The surface this nanobody covers is mostly helical, with hydrophobic side chains set among acidic and polar ones. It belongs to a DUF2096 family protein from a Candidatus Bathyarchaeota archaeon, and the sequence shown may be one domain of it.

The target: MGYLTAWKVLEQMIADLRKRGIAIPADIMNDLKSAKILINILKADPCHIETSQKVEGYLLNIESYLVSQGQKRFGANYVEEWLRRLDEASQRPHEEEVAEEEKIRFIPGLPREQKWIRVKPTAEFTLERIKALAKEANLLFNVQSDGYLLVYGEDERIKEFVKKMATKYGLKEEK

The starting nanobody: EVQLVESGGGVVQPGGSLRLSCVASRITFSTRTMAWYRQTPGNQRDWLATIYSNGLPYYADSVKGRFTVSRDNAKNTVYLQMNSLRPEDTALYYCRDRWSRYWGQGTLVTVSS

Structure prediction before any mutation:
Amino acid sequence: MGYLTAWKVLEQMIADLRKRGIAIPADIMNDLKSAKILINILKADPCHIETSQKVEGYLLNIESYLVSQGQKRFGANYVEEWLRRLDEASQRPHEEEVAEEEKIRFIPGLPREQKWIRVKPTAEFTLERIKALAKEANLLFNVQSDGYLLVYGEDERIKEFVKKMATKYGLKEEK
Amino acid sequence: EVQLVESGGGVVQPGGSLRLSCVASRITFSTRTMAWYRQTPGNQRDWLATIYSNGLPYYADSVKGRFTVSRDNAKNTVYLQMNSLRPEDTALYYCRDRWSRYWGQGTLVTVSS
């Protein structure tokens, strides 16, 4: 599945809409960032179904917004070109995507296998407190459009983070 | 995993009509972008039409005005109404959720003079 190539088409469509004077909501930009994070994680574990399904959900959300705006502002013919590019990109084999990425962007010291969880803030355990706990665990995070925090990093650190949340704050991870 | 079953294909005379159906399972169908494609032997699959979860349709120029895509979220079904069929519409027709890795077996449409 051509997730990275499809992601690039959506990024290009965002750029084109911005050039035409359309502001893109922060939620859409956050979904774009979250999708890229998970696509990179998927490189190390390409058969992980939950990660693939989450990537697909983010790409769908972005597509739905951009197509609605593109048609509303510039009509069906404008959107048709982008949909054709998106369909072509989504059918691209994974092996070609990985090879092209390595050819274009060589990144020494790619991180080891990464894992991710989503955490729902509560009144007692706010988003800012969850961010602080993730930083203490040397984990990365991204705020998602539904208000959850995507937390990702090394598997051992994720396990420690989850244990600390469950023990100290009574929180449970959600998928 | 998503399962997609196309049906409604058959043999029809030029100028005739057919209605294709695609039943999707194992997804939240109401949120999915669905699309129709066709393929002739030795060629790539051609995109024909897309329908968004809100019912908004888009068409390739080759079928605009002749084909209509629609959906029934209660039945997890997307339809392709094909009118004014031509011999060049002869192909194997597929539906797909845009993000699915998998293609169904398709449904064969033959337009014979």
């Amino acid at each position: 599945m051509g997730y990275l190539t499809a992601w690039k088409v959506l990024e290009q469509m965002i750029a084109d809409l911005r050039k035409r004077g359309i502001a893109i909501p922060a939620d859409i930009m956050n979904d774009l960032k979250s999708a890229k994070i998970l696509i990179n994680i998927l490189k190390a574990d390409p058969c992980h179904i939950e990660t693939s399904q989450k990537v697909e959900g983010y790409l769908l959300n972005i597509e739905s917004y951009l197509v609605s705006q593109g048609q509303k502002r510039f009509g069906a013919n404008y959107v048709e070109e982008w949909l054709r590019r998106l369909d072509e990109a989504s059918q691209r084999p994974h092996e070609e995507e990985v090879a092209e990425e390595e050819k274009i962007r060589f990144i020494p010291g790619l991180p080891r296998e990464q894992k991710w969880i989503r955490v729902k803030p509560t009144a007692e355990f706010t988003l800012e407190r969850i961010k602080a706990l993730a930083k203490e665990a040397n984990l990365l995070f991204n705020v998602q459009s539904d208000g959850y925090l995507l937390v990702y990093g090394e598997d051992e650190r994720i396990k420690e983070f989850v244990k600390k949340m469950a023990t100290k704050y009574g929180l449970k991870e959600e998928k | 995993e998503v399962q997609l079953v196309e049906s409604g294909g058959g043999v029809v005379q030029p100028g005739g009509s057919l209605r294709l159906s695609c039943v999707a399972s194992r997804i939240t169908f109401s949120t999915r972008t669905m699309a129709w494609y066709r393929q002739t032997p030795g060629n790539q699959r051609d995109w024909l039409a897309t329908i968004y979860s809100n019912g908004l349709p888009y068409y390739a120029d080759s079928v605009k005005g002749r084909f209509t895509v629609s959906r029934d979220n209660a039945k997890n079904t997307v339809y392709l109404q094909m009118n004014s069929l031509r011999p060049e519409d002869t192909a194997l027709y597929y539906c797909r959720d845009r993000w699915s890795r998998y293609w169904g077996q398709g449904t064969l449409v033959t337009v014979s003079s």

All structures and binding effects here are computational predictions, not experimental measurements. Numbering runs sequentially along each chain, without an antibody scheme. Every substitution is in the binder, and each variant is built on and compared with the reference, the best design so far.

The starting design has no reliable pose, so Arg32 in CDR1 and Tyr58 in CDR2 have no assignable partners. What happens to binding with Arg32Ala + Tyr58Phe? Predicted binding increases, and this variant becomes the reference. A pose emerges with Phe58 against the target's Val67, Ser68 and Gln71, while Ala32 makes no lasting contact. A ring without a hydroxyl may suit that partly hydrophobic patch, though removing the arginine could matter as much.

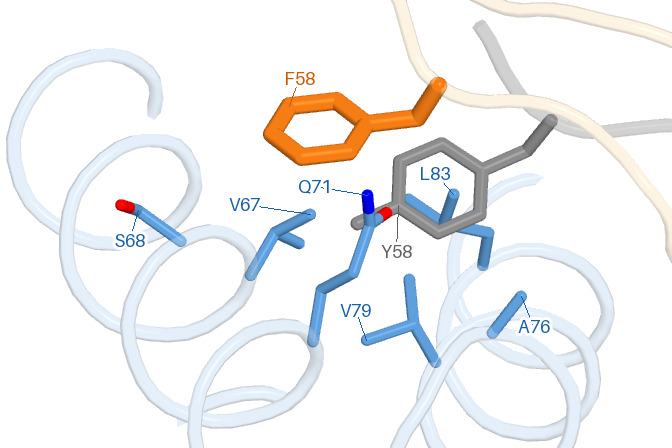
Tyr58Phe near target Val67, Ser68 and Gln71, with the old side chain gray, the new one orange and target residues blue. Dashes in these pictures mark polar contacts in a single prediction; the text goes by what most predictions agree on, which may be fewer bonds.

In CDR2, Tyr52 lies against the target's Leu60, Glu63 and Ser64 and hydrogen-bonds to Glu63, while Ser53 grazes Leu60. Is Tyr52Phe + Ser53Ile likely to make the binder stickier? No, predicted binding is about the same, and the reference stays. Phe52 still rests on Glu63 and Ser64 without the hydrogen bond, and Ile53 finds no steady partner. The ring may therefore matter more than its hydroxyl.

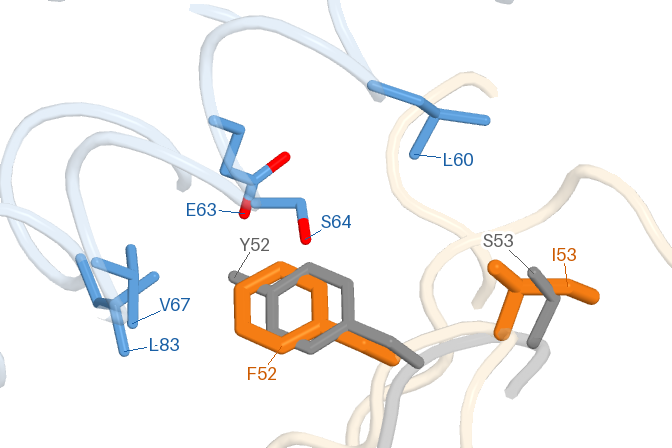
Tyr52Phe + Ser53Ile near target Leu60, Glu63 and Ser64.

In CDR3, Arg98 forms a salt bridge with target Glu63, touches Leu86 and Ser90, and has a backbone hydrogen bond with Ser90. Trp99 sits against target Tyr3, Ala6, Glu56, Leu59 and Ser90. Does Arg98Tyr + Trp99Glu improve complementarity? No, predicted binding worsens sharply, and no reliable pose remains. Trading a positive charge and a large ring for a tyrosine and an acid probably suits this acidic, partly hydrophobic site badly.

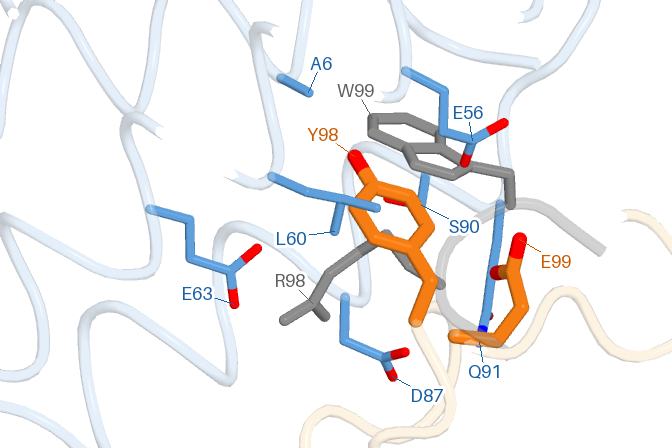
Arg98Tyr + Trp99Glu near target Ala6, Glu56, Glu63 and Ser90.

Arg96, also in CDR3, pairs with target Asp87 and touches Gln91. Ser53 and Trp99 sit as before. What happens to binding with Ser53Arg + Arg96Tyr + Trp99Phe? Predicted binding falls steeply, and the placement becomes uncertain. Tyrosine cannot form the salt bridge and phenylalanine covers less surface than tryptophan, but the blame cannot be divided among the substitutions.

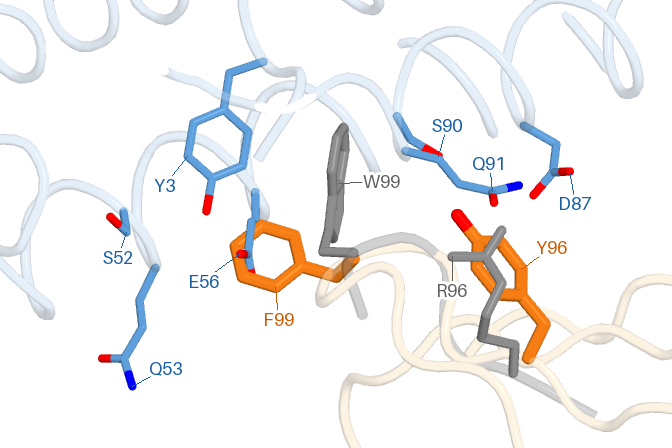
Arg96Tyr + Trp99Phe, laid onto the reference pose, near target Tyr3, Glu56, Asp87 and Gln91.

Arg101 in CDR3 only brushes target Met1, while Tyr52 bonds to target Glu63 and Ser53 skims Leu60. Is Tyr52Leu + Ser53Glu + Arg101Gly likely to make the binder stickier? No, it is predicted to be less sticky, with no dependable pose. Losing the flat ring may hurt, as may making the binder more negative near an acidic surface.

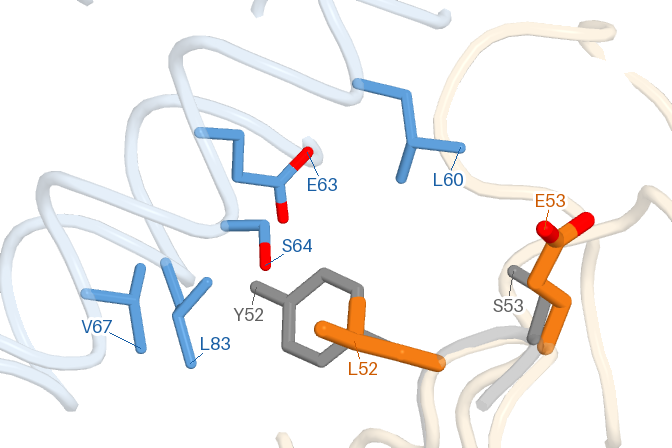
Tyr52Leu + Ser53Glu, laid onto the reference pose, near target Leu60, Glu63 and Ser64.

Phe58 rests on the target's Val67, Ser68 and Gln71, and Arg98 pairs with its Glu63. Does Phe58Tyr + Arg98Asn improve the fit? No, modelled binding is far worse, and the pose is unresolved. Asparagine lacks arginine's reach and charge, and Tyr58 restores a residue of the unplaced starting design, so either could be responsible.

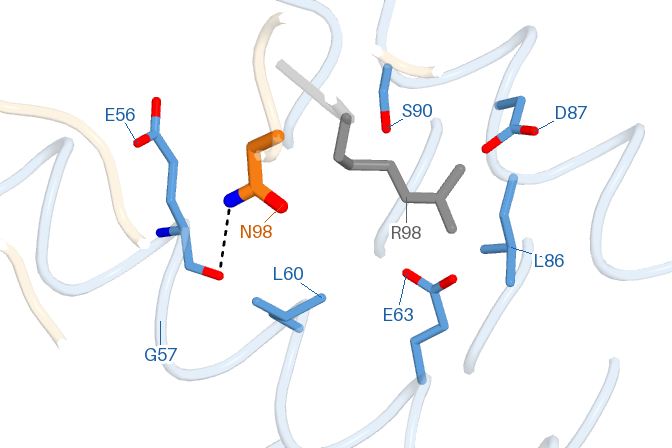
Arg98Asn near target Glu63, Leu86, Asp87 and Ser90.

Arg96 bridges to target Asp87, whereas Ser53 and Arg101 hardly reach target Leu60 and Met1, respectively. What does Ser53Asp + Arg96Ser + Arg101Lys do to binding? Predicted binding decreases, and the binder has no settled position. Lysine preserves a charge, so the lost salt bridge and the added acid are the likelier causes.

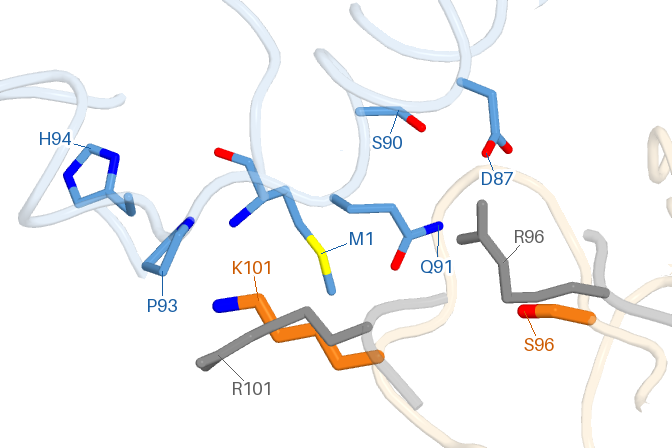
Arg96Ser + Arg101Lys near target Met1, Asp87 and Gln91.

Thr33 in CDR1 just reaches target Leu60, and Pro57 in CDR2 has no steady partner. Is Thr33Val + Pro57Ala likely to make the binder stickier? Yes, it is predicted to be stickier, and it becomes the reference. Val33 settles against Leu60, while Ala57 stays out of contact. The pose shifts, so Phe58 gains target Ala76 and Glu80, and the binder's Tyr59 forms a backbone hydrogen bond to Glu80. Either a more hydrophobic residue beside the leucine or a backbone freed of proline could permit this seating.

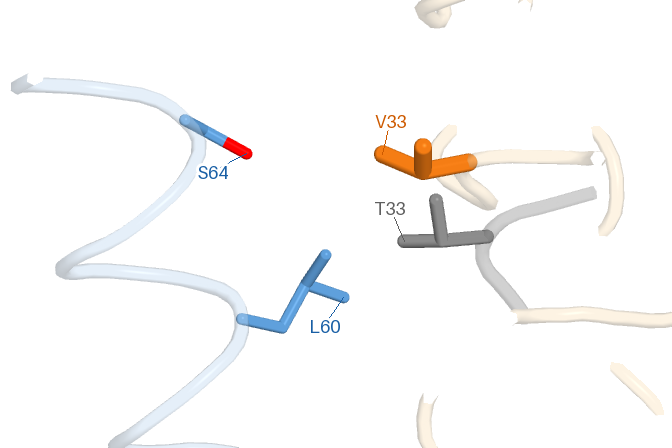
Thr33Val near target Leu60 and Ser64.

Arg98 now forms salt bridges with both target Glu63 and Asp87 and touches Leu86, while Tyr59 in CDR2 holds its backbone bond to target Glu80. Does Tyr59Glu + Arg98Asp improve complementarity? No, computed binding worsens greatly, leaving no trustworthy pose. Both substitutions bring acids close to target acids, so repulsion plausibly compounds the loss of the bridges.

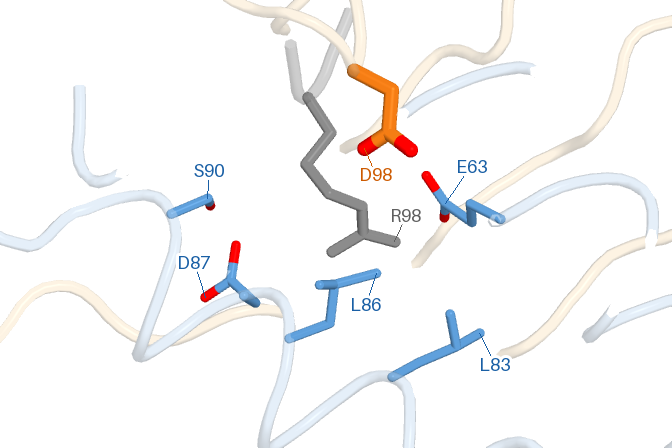
Arg98Asp, laid onto the reference pose, near target Glu63, Leu86 and Asp87.

Tyr52 hydrogen-bonds to target Glu63 and now also touches Val67 and Leu83. Arg98 spans target Glu63 and Asp87, and Ser100 in CDR3 grazes target Met1. What happens to binding with Tyr52Met + Arg98Gly + Ser100Thr? Predicted binding drops heavily, and the pose is lost. Every variant replacing Arg98 has fared this way, suggesting that it anchors the interface, although it has never changed alone.

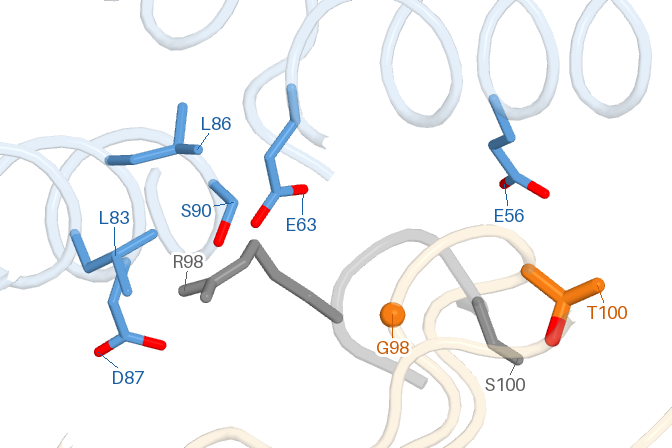
Arg98Gly + Ser100Thr, laid onto the reference pose, near target Glu63, Asp87 and Ser90.

Asp97 in CDR3 has no regular target contact, and Tyr52 sits against target Glu63, Val67 and Leu83. Is Tyr52Trp + Asp97Ser likely to make the binder stickier? No, it is expected to be less sticky. Trp52 keeps those contacts, including the hydrogen bond. Elsewhere, target Asp87 exchanges the binder's Tyr37 for hydrogen bonds with its Trp47 and Thr50, and Phe58 loses target Gln71. The bulkier ring may nudge the binder, or Asp97 may support its loop; the contacts do not settle it.

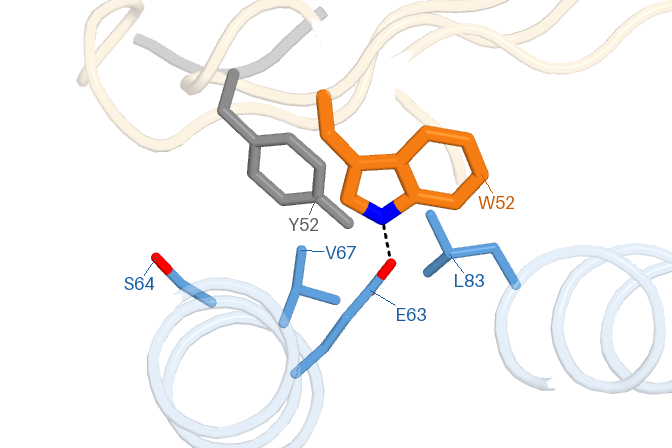
Tyr52Trp near target Glu63, Val67 and Leu83.

Leu56 in CDR2 leans on target Gln71, and Arg101 on target Met1. Does Leu56Gly + Arg101Pro improve the fit? No, predicted binding is essentially unchanged, so the reference stays. Gly56 loses its contact, Pro101 still touches Met1, and the binder's Trp47 gains a hydrogen bond to target Asp87. Neither original side chain seems essential, unless the effects cancel.

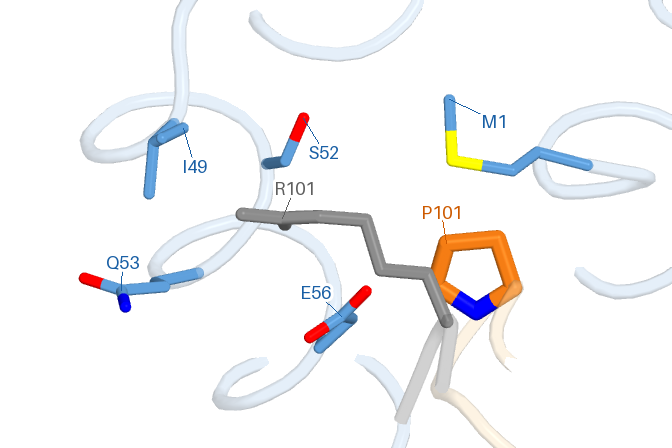
Arg101Pro near target Met1, Ser52 and Glu56.

Val33 rests on target Leu60, while Thr28 in CDR1 and Asn54 in CDR2 have no steady partners. What happens to binding with Thr28Asp + Val33Ala + Asn54Asp? Predicted binding increases greatly, giving a new reference. Ala33 only skims Leu60, and neither aspartate makes lasting contact. Arg98 gains packing against target Ser90 and loses it against Glu63, though that salt bridge survives. These small changes do not explain so large a gain, but they suggest that close packing on Leu60 is dispensable.

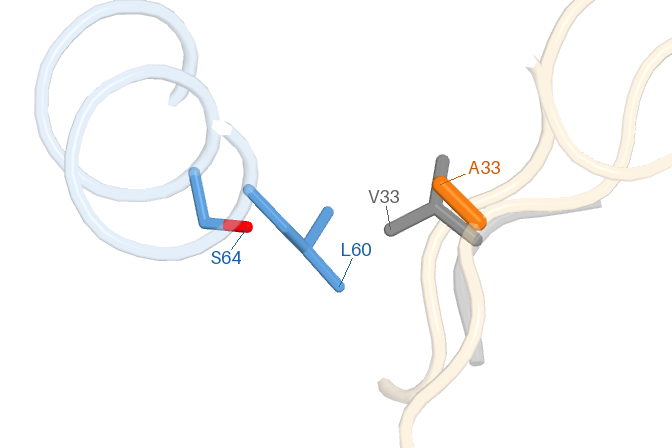
Val33Ala near target Leu60 and Ser64.

Trp99 now contacts the target's Met1, Gly2, Tyr3, Ala6, Glu56, Leu59 and Ser90, and Arg101 touches Met1. Is Trp99Gln + Arg101Ile likely to make the binder stickier? No, the prediction is less sticky. Ile101 keeps Met1. Gln99 touches target Glu56, Leu59 and Leu60 and hydrogen-bonds to Glu63, but abandons the target's N-terminus, while Arg98 loses target Leu86 and Ser90. A new polar bond apparently cannot replace the broad indole ring.

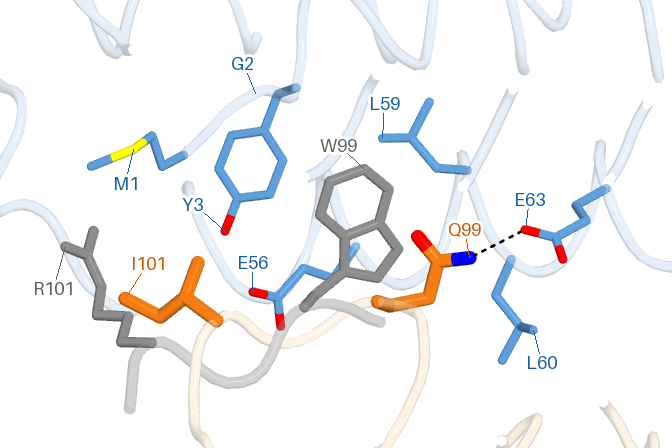
Trp99Gln + Arg101Ile near target Met1, Tyr3, Leu59 and Glu63.

Phe58 lies among the target's Val67, Gln71, Ala76, Val79, Glu80 and Leu83, and Tyr59 bonds to Glu80 through its backbone. Does Phe58Met + Tyr59Trp improve complementarity? No, predicted binding is much worse. Met58 keeps only the hydrophobic partners, and Trp59 scarcely meets Glu80. The binder's Lys64 loses its salt bridge to Glu80, although its Asp61 gains a backbone bond there and its Leu56 reaches target Ser68. Poorer filling of the patch and disruption around Glu80 probably outweigh those gains.

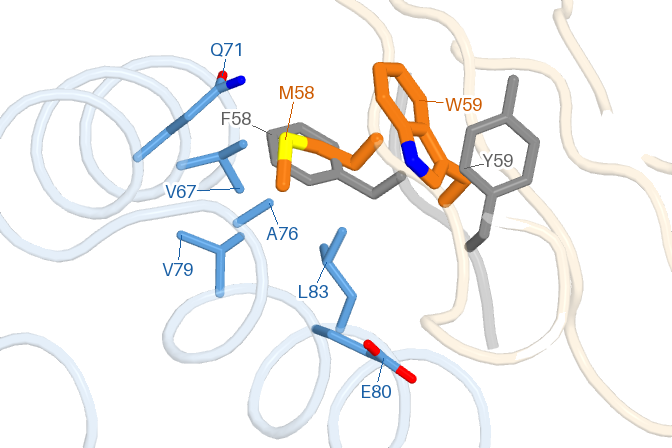
Phe58Met + Tyr59Trp near target Val67, Val79, Glu80 and Leu83.

The best design carries Thr28Asp + Arg32Ala + Thr33Ala + Asn54Asp + Pro57Ala + Tyr58Phe. It has a well-defined modelled interface and is predicted to bind far better than the start.

Its sequence: EVQLVESGGGVVQPGGSLRLSCVASRIDFSTAAMAWYRQTPGNQRDWLATIYSDGLAFYADSVKGRFTVSRDNAKNTVYLQMNSLRPEDTALYYCRDRWSRYWGQGTLVTVSS

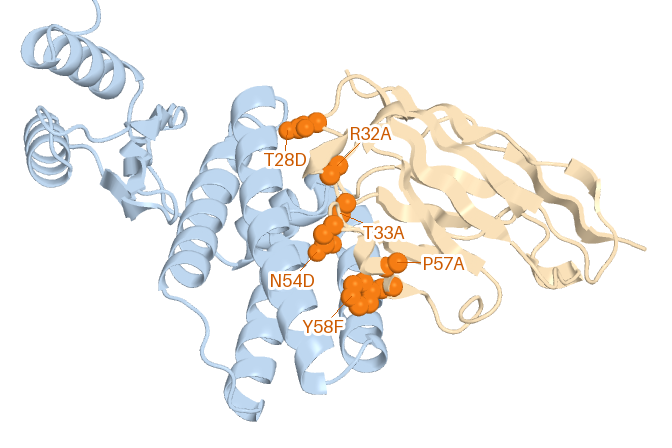
The final complex, with the target pale blue, the binder pale orange and side chains differing from the start as orange spheres.

For this target, the predictions favor a binder with arginine at 98, bridging target Glu63 and Asp87, flanked by aromatic anchors. These are tryptophan at 99 against the target's N-terminus and Leu59, phenylalanine at 58 on the patch around its Val67, Val79 and Leu83, and tyrosine or perhaps phenylalanine at 52 beside its Glu63. In the model, the binder's Tyr37 and Trp47 add hydrogen bonds to target Asp87, while its Tyr59 backbone and Lys64 hold target Glu80.

The predictions also favor alanines at binder positions 32, 33 and 57, and accept acids at 28 and 54, where they make no steady contact. They argue against replacing Arg96 or Arg98, giving up the anchoring rings, or placing acids at 53, 59, 98 or 99. Because substitutions always came in groups, each single-position preference remains an inference.